# Side-chain swaps in a minibinder against a Streptomyces DUF5133 protein

The target is a DUF5133 domain-containing protein from Streptomyces, possibly just one domain of it. The site combines its N-terminal loop with neighbouring helical surfaces.

Target sequence: MLMAHPAILRNLVQEYDTLRILDAGNSDGEVRQRMDDISYTLCVATGTRDIDAALIAARHQLPGARPEDDSLLTA

Starting 91-residue binder: SEELVIEIEEEIIEQFMLYRQIMRANKKNEKEKIDKLIKKVERKEKKITRLIKELEELAKEGYGEEEYKKFKEQVEEYFKAMKKKLKKILQ

The binder faces the site with helix 1 and part of helix 3. Every swap is in the binder, and each variant is compared with the parent, the best design so far. All structures and binding effects are computed, not measured.

## R20→M

R20, in helix 1, lies against target D37 and Y40 and forms a salt bridge with D37. With R20→M in place, predicted binding rises sharply. Methionine gives up the bridge but touches both residues, while binder I13 gains target I8 and binder M17 gains target R34. A flexible, nonpolar chain probably suits the surface beside Y40. This variant becomes the parent.

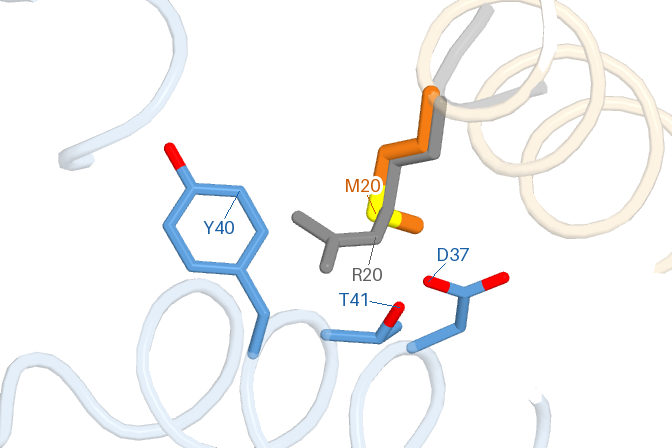
R20→M by target D37, Y40 and T41 (blue), with the old side chain (gray) overlaid on the pose of the new one (orange). Throughout, dashed lines are the polar contacts of just the one model drawn; the discussion ignores those that don't recur across predictions.

## E9→Q/I13→V/F16→L

In helix 1, E9 hydrogen-bonds to the target's M3 backbone, I13 touches target M3, I8, L12 and T41, and F16 covers target Y40, T41 and V44. Under this variant, interaction with the target is predicted to be about unchanged. Q9 bonds to the target's L2 and H5 backbone, but V13 loses I8 and L16 loses Y40. Gains and losses may cancel, and the parent stays.

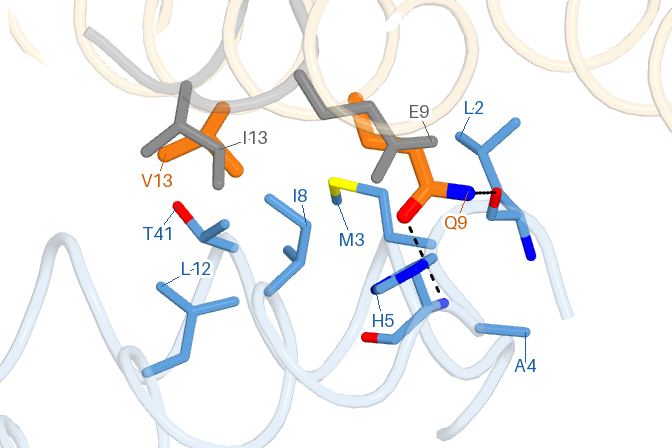
E9→Q and I13→V near target L2–H5, I8, L12 and T41.

## F71→M

F71, in helix 3, rests on target L2. Once F71→M is adopted, the modelled binder holds the target more loosely. M71 makes no lasting contact, and binder E9 loses its backbone bond. The ring may help position the target's loop.

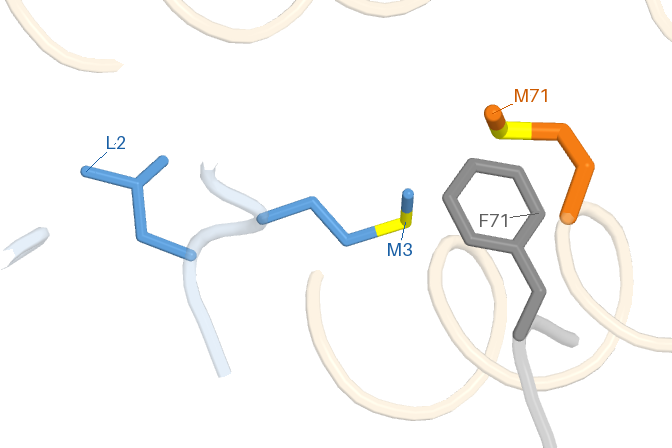
F71→M beside target L2 and M3.

## E9→Q/I13→V/Y78→H

E9 and I13 meet the target around M3 and I8, while Y78 in helix 3 touches target L2. Following these swaps, the complex is predicted to be more stable. Q9 hydrogen-bonds to the target backbone at L2, A4 and H5, plausibly because its amide can donate as well as accept. V13 keeps target M3, L12 and T41, and H78 keeps L2. The earlier variant with Q9 and V13 was level, so keeping F16 or adding H78 may matter, but neither is isolated. All three swaps carry forward into the new parent.

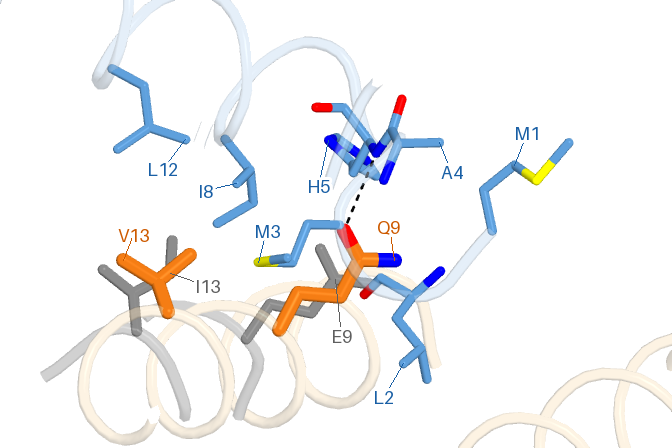
E9→Q and I13→V against target M1–H5, I8 and L12.

## E2→K/Y19→F/Q74→L

E2 hydrogen-bonds to target H5, Y19 leans on target Y40, and Q74 touches target M1. With these swaps in place, predicted binding falls steeply, and no reliable pose emerges. Charge reversal beside H5 or the loss of polar groups could be responsible.

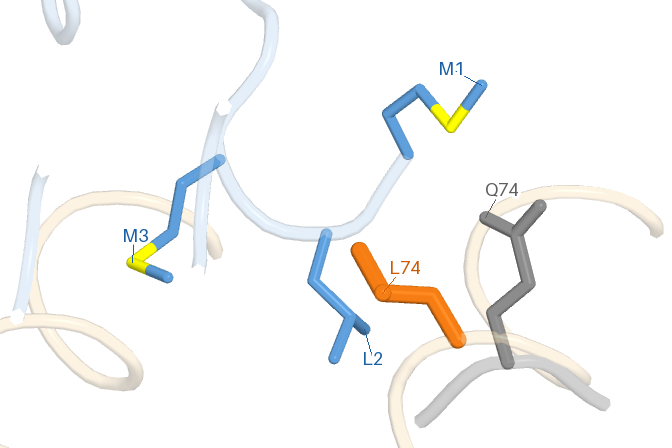
Q74→L overlaid on the parent's pose, near target M1, L2 and M3.

## R24→N

R24, in helix 1, hydrogen-bonds to target Q33 and forms a salt bridge with target D37. Under R24→N, interaction is predicted to be strongly disfavoured, with the binder's placement uncertain. Asparagine is neutral and probably too short to span the gap.

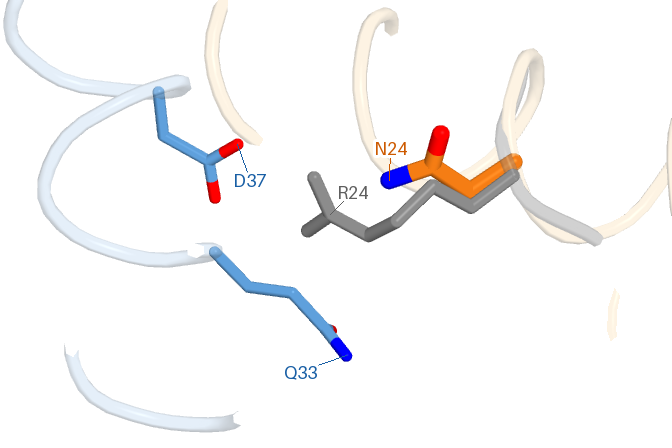
R24→N overlaid on the parent's pose, by target Q33 and D37.

## R24→F

The same arginine, partner to target Q33 and D37, becomes aromatic. Once R24→F is adopted, the binder is expected to bind far more loosely, again without a dependable pose. Neither a small amide nor a bulky ring substitutes, suggesting a need for arginine's charge and reach.

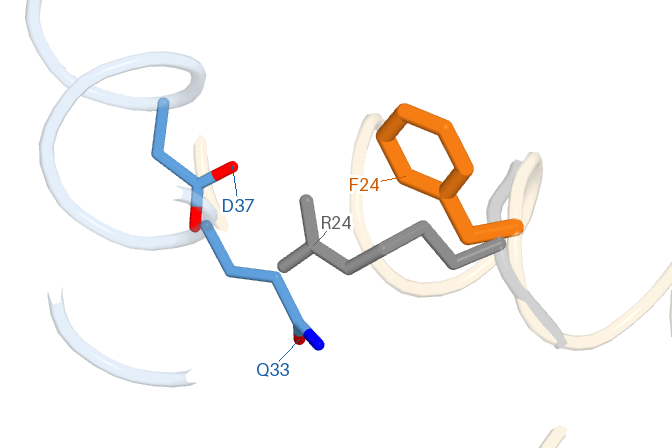
R24→F overlaid on the parent's pose, by target Q33 and D37.

## I6→V/F16→I/V75→T

I6 touches target H5, F16 spans target M3, Y40, T41 and V44, and V75 grazes target L2. Following these swaps, the modelled complex is much less stable. V6 keeps H5, but I16 loses T41, T75 has no persistent contact, and binder Q9 loses its bonds to L2 and A4. The smaller side chains may fill the site less well.

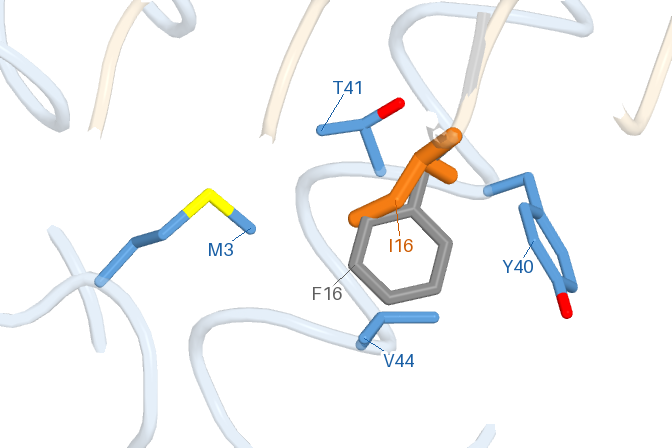
F16→I among target M3, Y40, T41 and V44.

## I6→T/Q9→L/M20→H

I6 meets target H5, Q9 bonds to the target's loop backbone, and M20 lies along target D36, D37 and Y40. With this trio in place, predicted binding drops sharply, leaving no trustworthy pose. Leucine's side chain cannot hydrogen-bond, and the other swaps add polarity, so several causes are plausible.

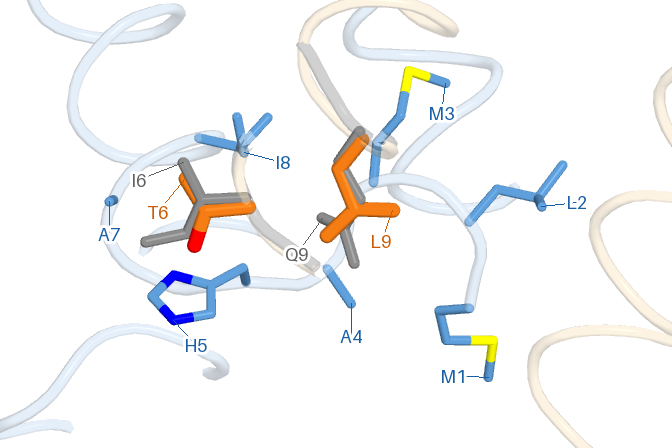
Q9→L and I6→T overlaid on the parent's pose, near target M1–H5, A7 and I8.

## M20→Q

M20 contacts target D36, D37 and Y40. Under M20→Q, the computed interaction is strongly disfavoured. Q20 keeps D37 and Y40 but loses D36, and binder Q9 lets go of L2 and A4. A new salt bridge from binder E14 to target R34 does not compensate. Glutamine is about methionine's length, which points to its polar tip as the problem.

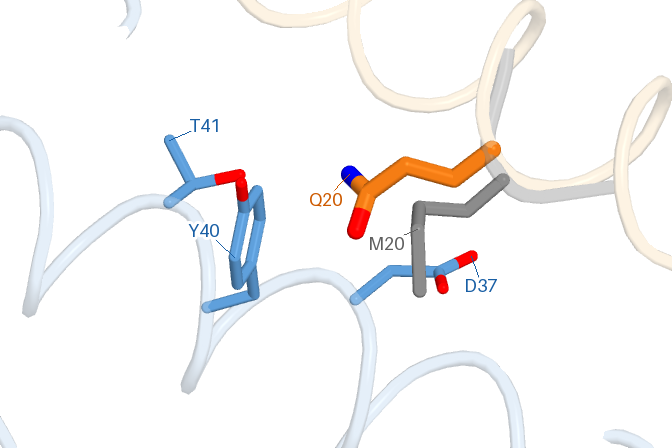
M20→Q by target D37, Y40 and T41, with the parent overlaid on the new pose.

## Q9→W/F16→W/M17→R

Q9 bonds to the target's loop, F16 sits between target M3 and Y40, and M17 touches target D37 and I38. Once these swaps are adopted, the binder is predicted to bind much more loosely. W9 covers the loop without the backbone bonds, W16 loses M3 and T41, and R17 pairs with target E15 but lies near the like-charged target R34. Crowding and repulsion may both contribute.

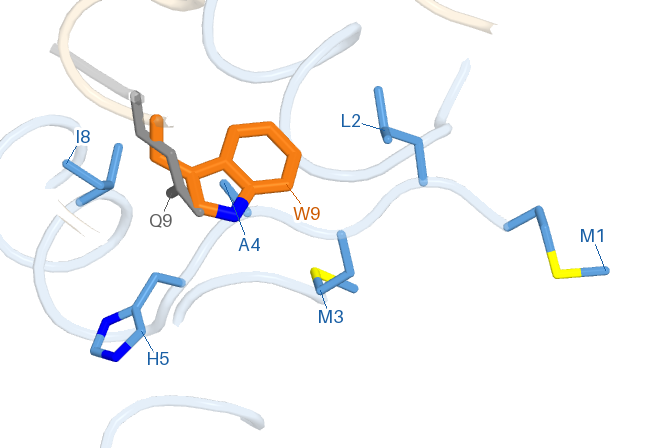
Q9→W against target M1–H5 and I8.

## E10→F/I12→L/Y19→S

In helix 1, E10 touches target I8, I12 target L2 and M3, and Y19 target Y40. Following these swaps, the predicted complex is far less stable. F10 adds target N11, but L12 of the binder loses M3 and S19 no longer reaches Y40. The lost packing may outweigh the addition.

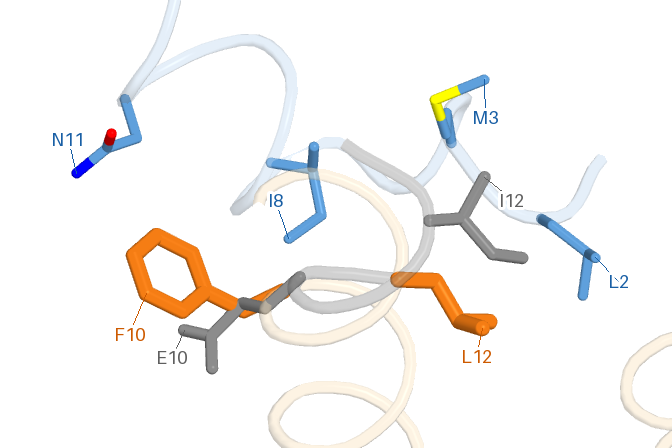
E10→F and I12→L near target L2, M3, I8 and N11.

## F71→L

In this parent, F71 only brushes target M1 and L2. With F71→L in place, predicted binding falls. L71 has no consistent contact, and binder Q9 trades its backbone bonds at L2 and A4 for one at M3. As with methionine, removing the ring may let the loop shift.

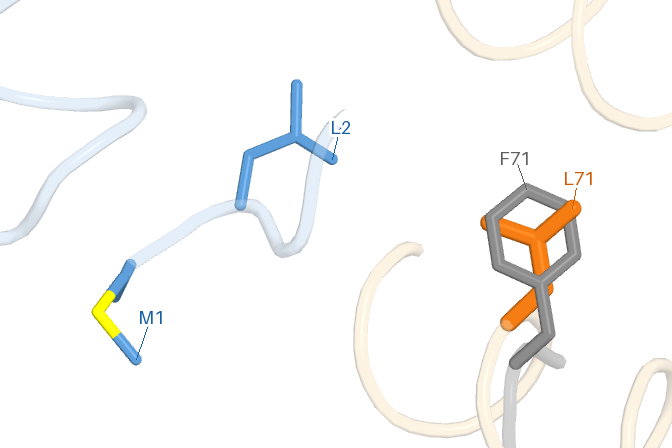
F71→L beside target M1 and L2.

## E10→D

E10 lies against target I8. Under E10→D, modelled interaction is heavily disfavoured. D10 hardly reaches I8, and binder V13 and I12 lose target L12 and M3, respectively. The charge is unchanged, so shorter reach or aspartate's poorer helix propensity is the likely cause.

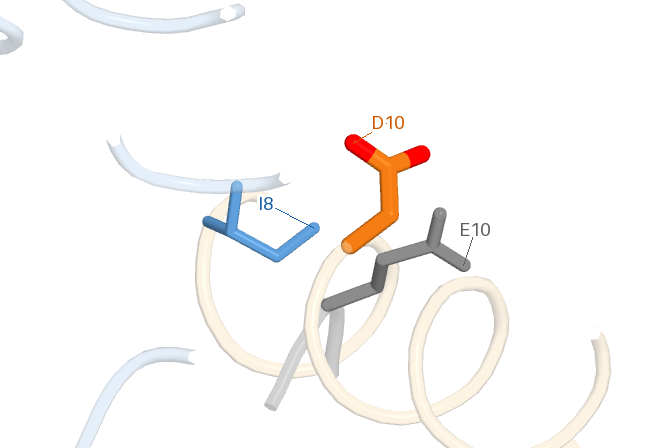
E10→D next to target I8.

## K85→H

K85, in helix 3, skims target Y40. Once K85→H is adopted, the binder is expected to hold the target far more loosely. H85 makes no regular contact, binder Q9 loses L2, and binder F16 loses M3. The slight original contact does not explain so large an effect.

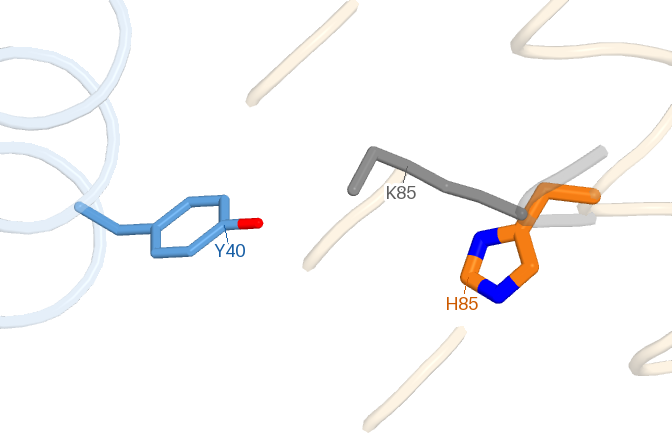
K85→H near target Y40.

## E2→N/M20→L/Q74→V

E2 bonds to target H5, M20 meets target D36, D37 and Y40, and Q74 touches target M1. Following these swaps, the computed complex is much less stable, with no convincing pose. Branched leucine may fit less well than methionine, but the other swaps prevent a firm attribution.

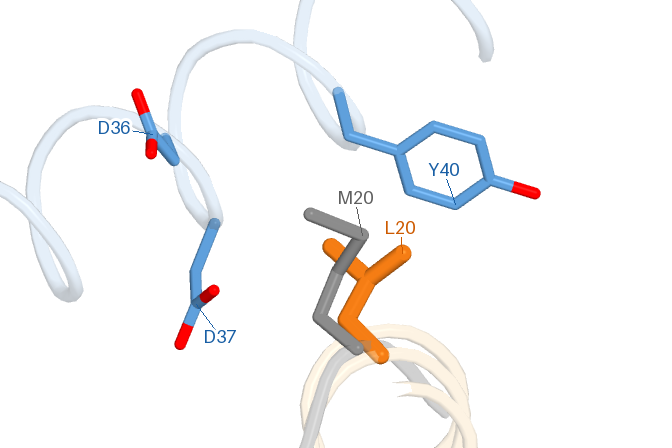
M20→L overlaid on the parent's pose, by target D36, D37 and Y40.

## I6→Q

I6, early in helix 1, rests against target H5. With I6→Q in place, predicted binding falls. Q6 still touches H5, so the contacts do not explain the decline, though a nonpolar chain may cover the ring better.

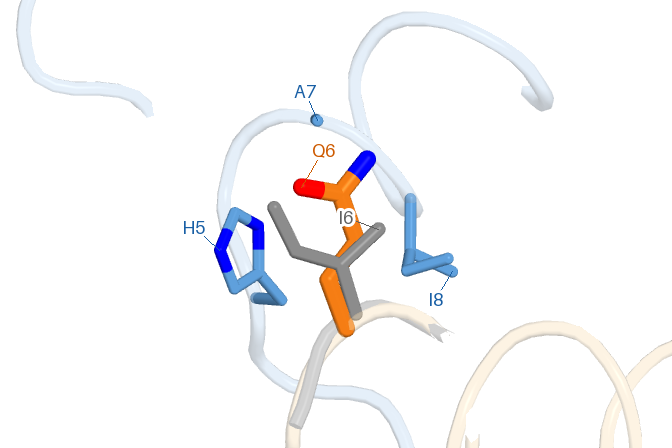
I6→Q near target H5, A7 and I8.

## The resulting design and the target's preferences

The best design carries E9→Q/I13→V/R20→M/Y78→H. Its interface is modelled with confidence, and it is predicted to bind far better than the start.

Final sequence: SEELVIEIQEEIVEQFMLYMQIMRANKKNEKEKIDKLIKKVERKEKKITRLIKELEELAKEGYGEEEYKKFKEQVEEHFKAMKKKLKKILQ

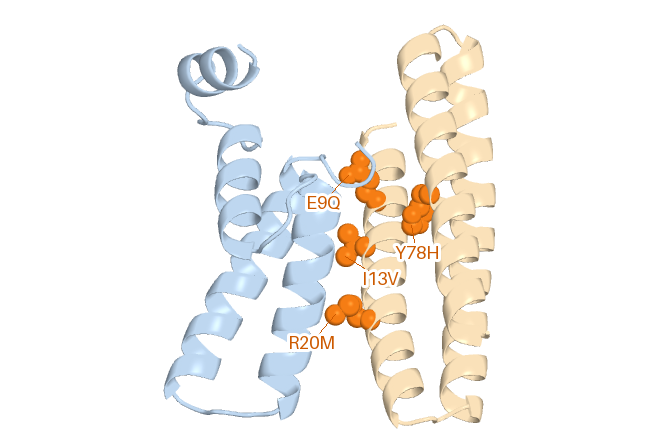
The final complex, with the target pale blue, the binder pale orange and the changed side chains as orange spheres.

Binder helix 1 carries most of the interface. Single swaps show that the predictions favor flexible, nonpolar methionine at 20 beside target Y40, arginine at 24 for target Q33 and D37, full-length glutamate at 10 over target I8, and isoleucine at 6 against target H5. In helix 3 they favor keeping F71 and K85, despite their light contacts.

Evidence from combined swaps is less certain. It supports glutamine at 9 for the target's exposed loop backbone, nonpolar I12, V13 and M17 along the interface, and phenylalanine at 16 between target M3 and Y40. The predictions argue against polar side chains at 6 and 20, losing the charge at 24, shortening 10, and removing the ring at 71.